Target, an integrase from Agatevirus (possibly a single domain): MKASKREASFRKDGSSYFMRLKQTGNTLPQPARITIWKWYWEHVGGVQGWETTRTYNRTFEDWAYAHAVFDEILRRADKVTTQA

Starting nanobody: QVQLVETGGGLVQAGGSLRLSCAASGRTSDIDAMAWFRQAPGTEREFVALIAVLDLAEYADSVKGRFVISRDNDKNMAYLQMNSLKSEDTAIYYCGATSDPDVDLALYARGYDYWGQGTQVTVSS

The site centers on a target strand running through R54, T55, Y56, N57, R58 and T59. Beside it lie strand residues F10, K12, Y17 and I36 and helix residues I73 and R76. The nanobody meets this surface with all three CDR loops, and its residues are numbered sequentially along the chain. All structures and outcomes here are computed predictions, untested by experiment. Each candidate is built on, and compared with, the best design so far, the incumbent.

Is L54N/E58Q/D102T an upgrade over the starting design? No, it is a predicted downgrade, with no reliable pose. In CDR2, the swaps remove a leucine resting on target F10 and K12 and the charge that pairs with target R58. Either loss could matter, while the binder's D102 only grazes target N57 to begin with.

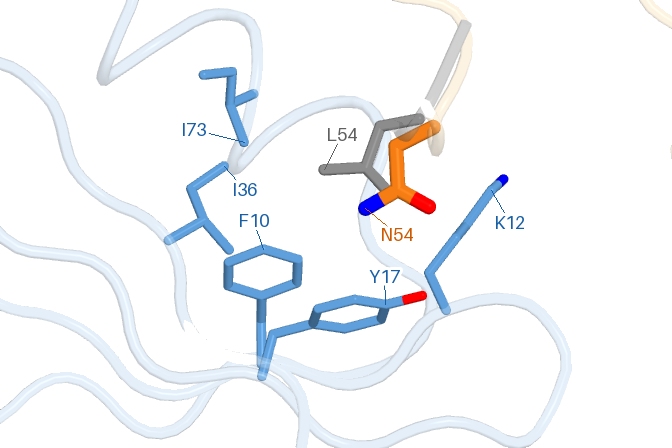
L54N overlaid on the earlier pose near target F10, K12, Y17 and I36, with the old side chain gray, the new orange and the target blue. Dashes in these pictures mark polar contacts in a single prediction; the description keeps to bonds found in a majority of the models.

If D32N/V53T is made, does binding suffer? No, predicted binding improves, and this becomes the incumbent. In CDR1, N32 keeps a hydrogen bond to target T55 and adds one to its backbone, plausibly because an amide can donate where aspartate cannot. In CDR2, T53 preserves valine's packing on target T55 and Y56 while also hydrogen bonding to T55. Binder L54 picks up target I36 as well.

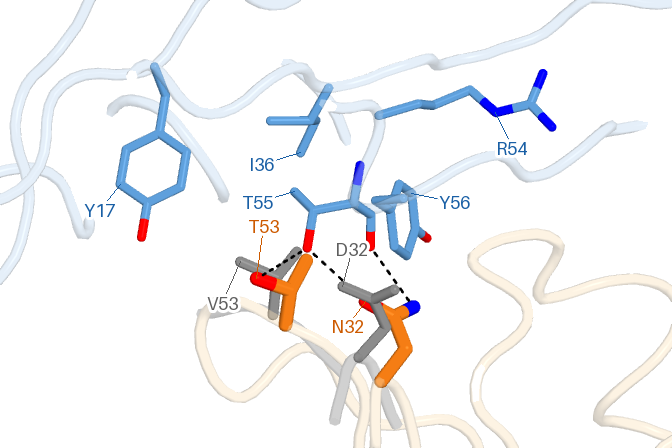
D32N and V53T with target Y17, I36, R54, T55 and Y56.

Does N32F/L54R/D102N make binding tighter, looser or the same? Much looser, by prediction, and the binder cannot be placed with confidence. Phenylalanine cannot reproduce the side-chain hydrogen bonds to target T55, and arginine brings a positive charge where leucine sits among target F10, K12, Y17 and I36. Both are plausible causes.

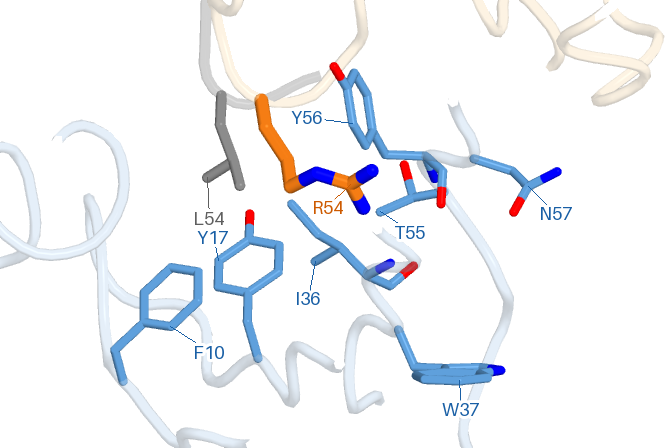
L54R overlaid on the earlier pose near target F10, Y17, I36 and W37.

Is A33I an upgrade over the incumbent? Yes, a large predicted upgrade, and it is carried forward. Neither side chain at this CDR1 position makes steady contact with the target. The only gain is binder P101 settling against target Y56, as it also does in the starting design, so contacts explain little. The larger side chain may brace the loops from within.

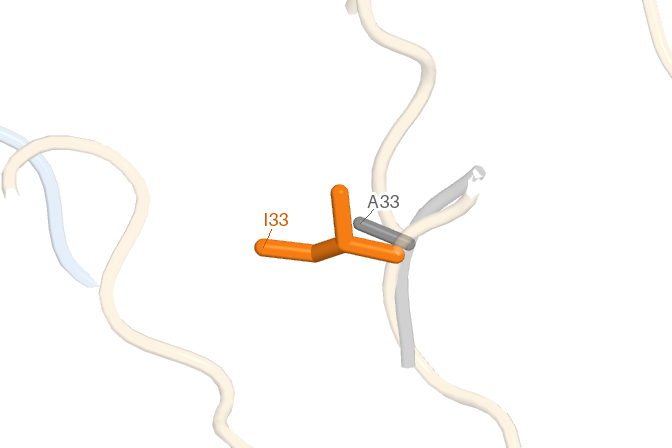
A33I, with no target residue close enough to draw.

Would binding suffer with E58P/P101A/D104E? Yes, it is expected to suffer badly, and no trustworthy pose emerges. Proline in CDR2 removes the salt bridge to target R58 and restricts the backbone. In CDR3, alanine offers target R54, T55 and Y56 less surface than proline does, and glutamate lengthens the side chain that bonds to target T59. The blame cannot be divided.

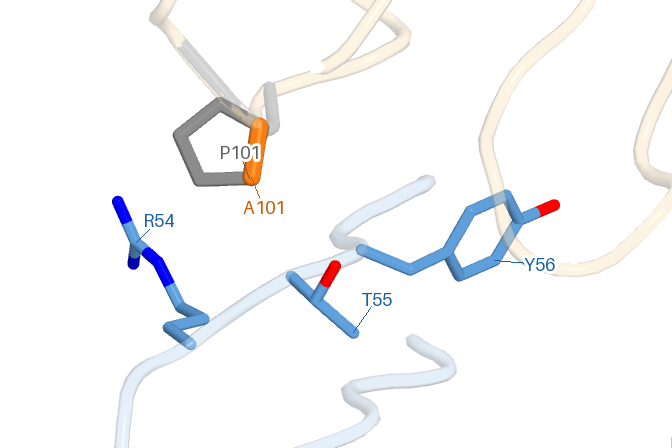
P101A overlaid on the earlier pose near target R54, T55 and Y56.

What is the verdict on N32T/L56R/D104E: tighter, looser or the same? Far looser in the prediction, with the binding geometry unresolved. Binder L56 lies against target Y56 and I73, a hydrophobic spot that probably suits arginine poorly. The other swaps alter the reach of side chains that hydrogen bond to target T55 and T59.

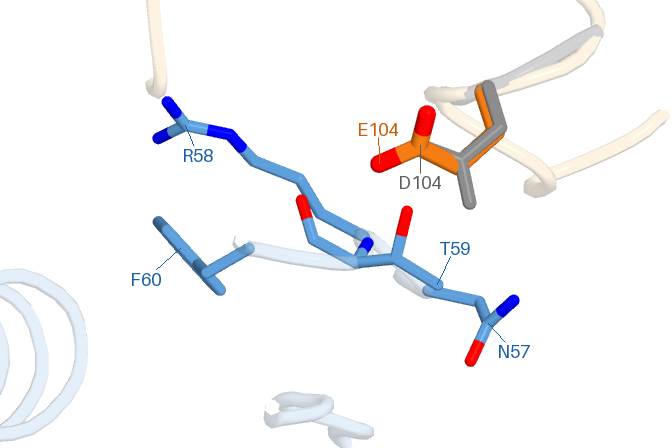
D104E overlaid on the earlier pose near target N57, R58, T59 and F60.

Is A52G/D55L/L56I an upgrade? No, it is a steep predicted downgrade. Glycine gives up alanine's contact with target Y56, and neighboring CDR2 packing goes too: T53 loses it with target T55 and Y56, and L54 with target F10. Binder I56 keeps leucine's partners, and L55 makes a backbone hydrogen bond to target R76. The pattern suggests a loop that sits less snugly.

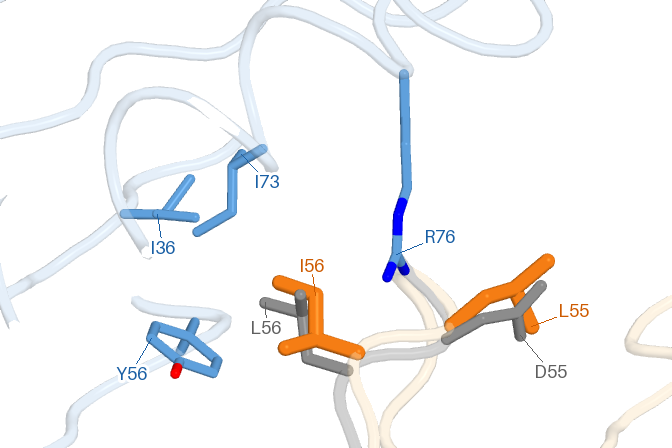
D55L and L56I with target I36, Y56, I73 and R76.

If L54P/D55A is made, does binding suffer? Yes, modelled binding suffers heavily, leaving no dependable pose. Binder D55 only brushes target R76, so suspicion falls more on losing L54 from the patch of target F10, K12, Y17 and I36. Proline has less reach and may also bend CDR2, though it is not tested alone.

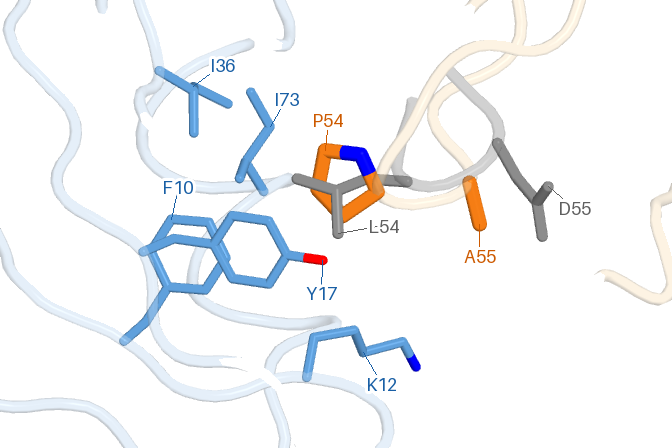
L54P and D55A with target F10, K12, Y17, I36 and I73.

Tighter, looser or the same with V103L? Predicted binding is much looser. This CDR3 residue keeps its backbone hydrogen bond with target N57 and still touches Y56 and R58, but stops packing against N57. New backbone hydrogen bonds from binder L54 and D55 to target R76 do not compensate. Valine branches next to the backbone, which favors an extended shape, so it may pair with the target strand better than leucine does.

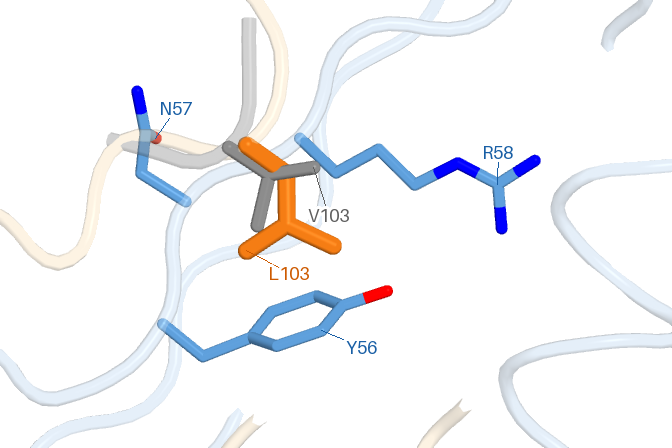
V103L with target Y56, N57 and R58.

Does E58W upgrade the incumbent? No, it is a computed downgrade. Tryptophan still lies against target R58, but the salt bridge is gone. Because this CDR2 swap comes alone, it suggests that the arginine is better served by an opposite charge than by a broad aromatic surface.

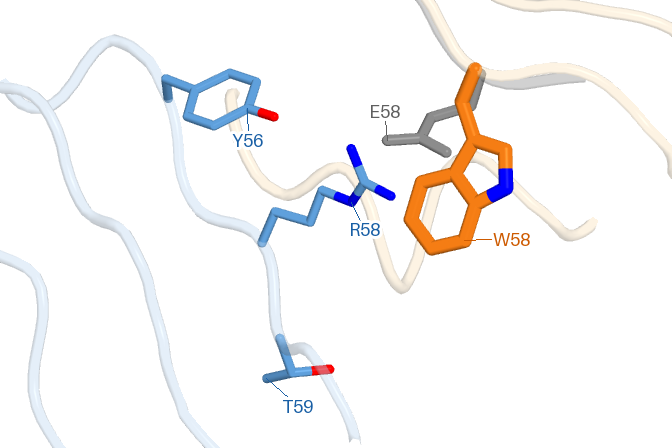
E58W with target Y56, R58 and T59.

Would T53N/L56I/D104T hurt binding? Yes, the prediction is far worse. Binder N53 keeps a hydrogen bond to target T55 but loses threonine's packing on T55 and Y56. Likewise, binder T104 still bonds to target T59 but no longer rests against R58 and T59. Binder I56 holds its contacts, and D55 gains a backbone bond to target R76. Hydrogen bonds without a close fit seem insufficient here.

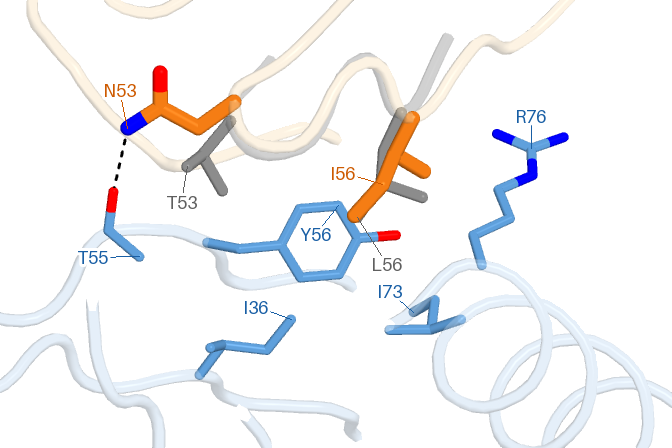
T53N and L56I with target I36, T55, Y56, I73 and R76.

How does L54I/L56F come out: tighter, looser or the same? Far looser, as modelled, with no convincing placement of the binder. Both CDR2 positions stay hydrophobic, but one changes its branching beside target F10 and K12, and the other puts a bulky ring where leucine meets target Y56 and I73. Shape appears to matter along with hydrophobicity.

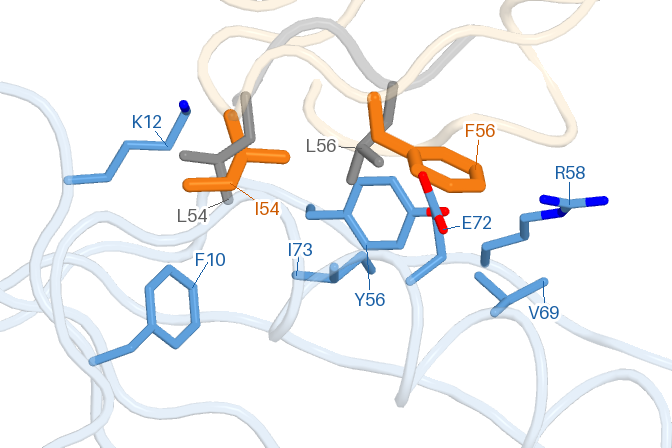
L54I and L56F with target F10, K12, Y56, R58 and I73.

Is T53V/L56A/E58L a step up? No, it is a large predicted step down, and the pose is uncertain. Valine removes the hydroxyl that bonds to target T55, alanine shortens the reach toward target Y56 and I73, and leucine cancels the charge facing target R58. CDR2 probably loses several supports at once.

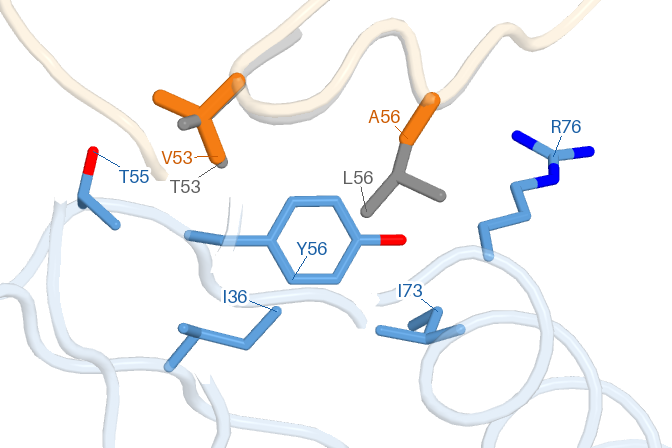
T53V and L56A overlaid on the earlier pose near target T55, Y56 and I73.

If P101S is made, does binding suffer? No, it is predicted to hold about steady, and the incumbent stays. Serine retains the packing on target R54, T55 and Y56 and the backbone bond with N57, and adds a hydrogen bond to R54. Meanwhile, binder N32 trades a hydrogen bond to target T55 for packing. CDR3 apparently does not need the proline ring.

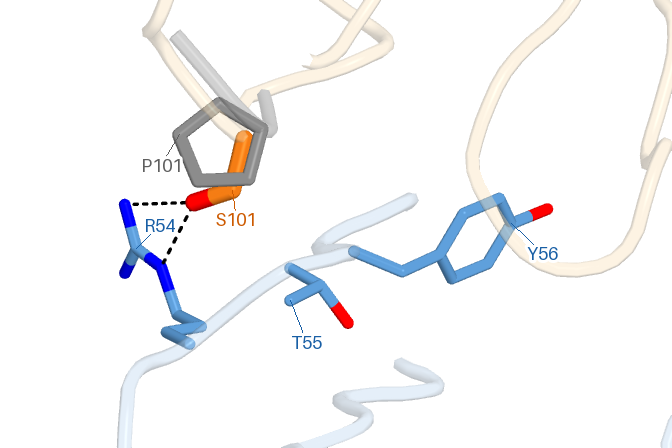
P101S with target R54, T55 and Y56.

What is the verdict on L56I/P101D/V103I? Predicted binding is tighter, and this becomes the incumbent. Binder D101 forms a salt bridge with target R54 and keeps the backbone bond with N57, though it leaves Y56. Binder I103, branched like valine, keeps the packing on target N57 that leucine loses, and I56 still meets target Y56 and I73. Elsewhere, binder N32 exchanges a hydrogen bond to target T55 for packing, and E58 retains only its salt bridge. The new charge pair is a plausible source of the gain, but no candidate isolates it.

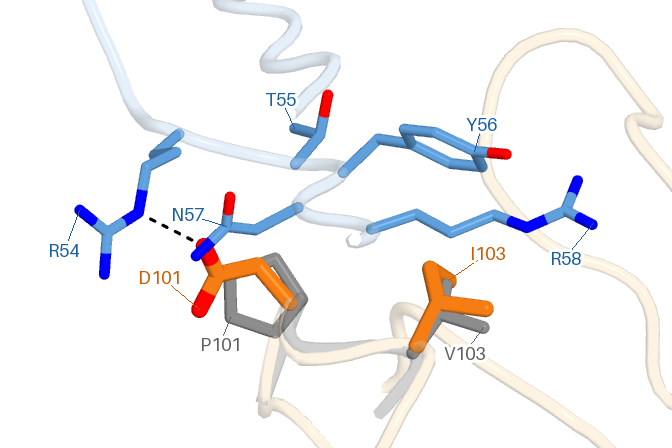
P101D and V103I with target R54, T55, Y56, N57 and R58.

Is T53I/D101P/D104N an upgrade over the incumbent? No, it is a major computed downgrade. Binder I53 reaches target I36, but L54 loses that contact and N32 stops packing on target T55. Proline regains target Y56 at the cost of the salt bridge to R54. Binder N104 keeps aspartate's contacts with target T59 without its charge. Losing two acids beside an arginine-bearing strand may contribute, as may the rearranged packing.

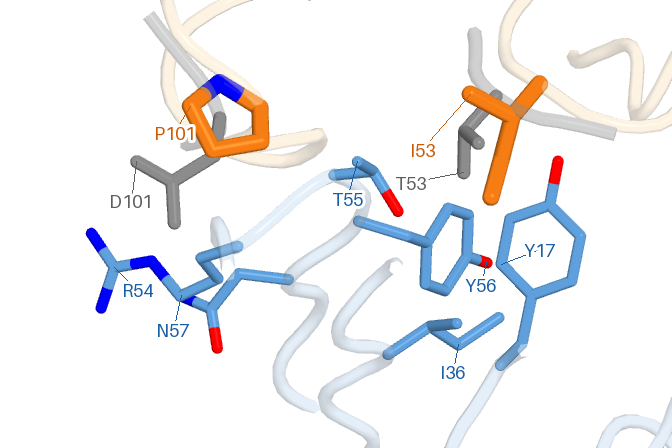
T53I and D101P with target I36, R54, T55, Y56 and N57.

Would binding suffer under D102E/D104E? Yes, it is predicted to weaken. Binder E102 gains a salt bridge to target R54, plus a hydrogen bond and packing with N57. Binder E104 keeps its bonds to target T59 and adds contact with R58. These contacts do not explain the decline, though longer, more flexible side chains may cost more to hold in place.

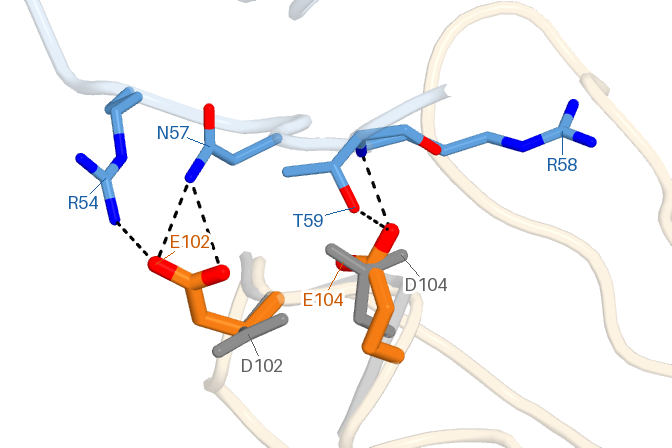
D102E and D104E with target R54, N57, R58 and T59.

Does I56L/D104S leave binding tighter, looser or the same? Much looser, by prediction. Leucine touches target Y56 and I73 just as isoleucine does, and it serves in earlier incumbents. That points toward the serine in CDR3, which still hydrogen bonds to target T59 but loses both the bond to its backbone and the packing against it.

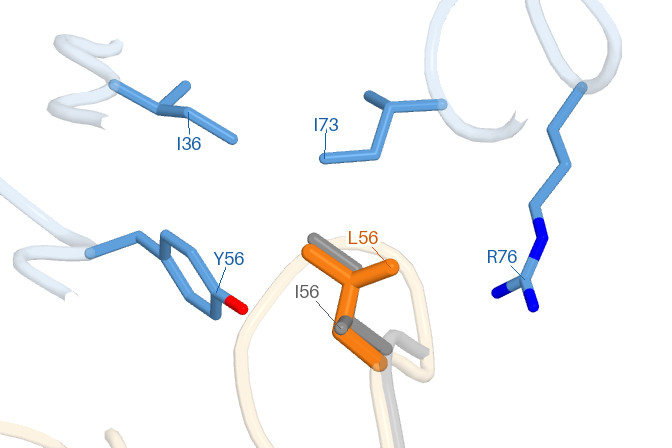
I56L with target I36, Y56, I73 and R76.

Which design is best overall? It is the one carrying D32N/A33I/V53T/L56I/P101D/V103I. Its predicted binding is far better than that of the starting nanobody, with moderate confidence in the modelled interface.

Its sequence: QVQLVETGGGLVQAGGSLRLSCAASGRTSDINIMAWFRQAPGTEREFVALIATLDIAEYADSVKGRFVISRDNDKNMAYLQMNSLKSEDTAIYYCGATSDDDIDLALYARGYDYWGQGTQVTVSS

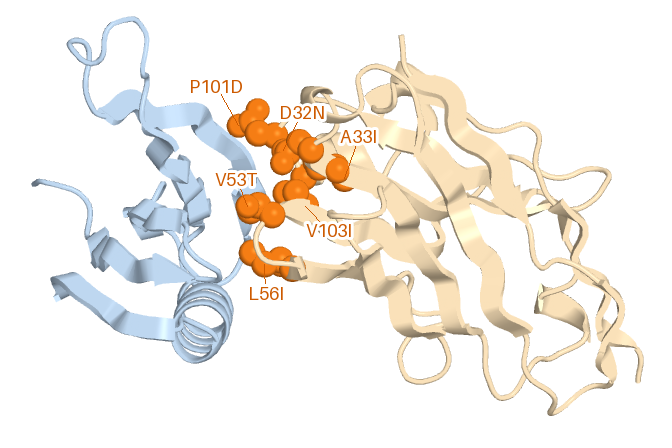
The whole final complex, with the target pale blue, the binder pale orange and the side chains that differ from the start as orange spheres.

What does this target want from a binder? The predictions favor a CDR3 that pairs with the target strand, with binder positions 101 and 103 bonding to the backbone of target N57. Position 101 accepts proline or serine, and in the best design its aspartate faces target R54. Position 103 suits valine or isoleucine, and 104 suits aspartate against target T59. Every candidate replacing that aspartate fares worse, though each carries other swaps too.

In CDR2, the predictions favor a small A52 and T53 against target Y56, L54 in the patch around target F10, Y17 and I36, leucine or isoleucine at 56 against target Y56 and I73, and E58 opposite target R58. In CDR1, they favor N32 bonding to the backbone of target T55, along with I33, which helps greatly without steady target contact. They count against leucine at binder position 103 and tryptophan at 58 and, less directly, against removing the interface acids or putting charged, bulky or shortened side chains at 54 and 56.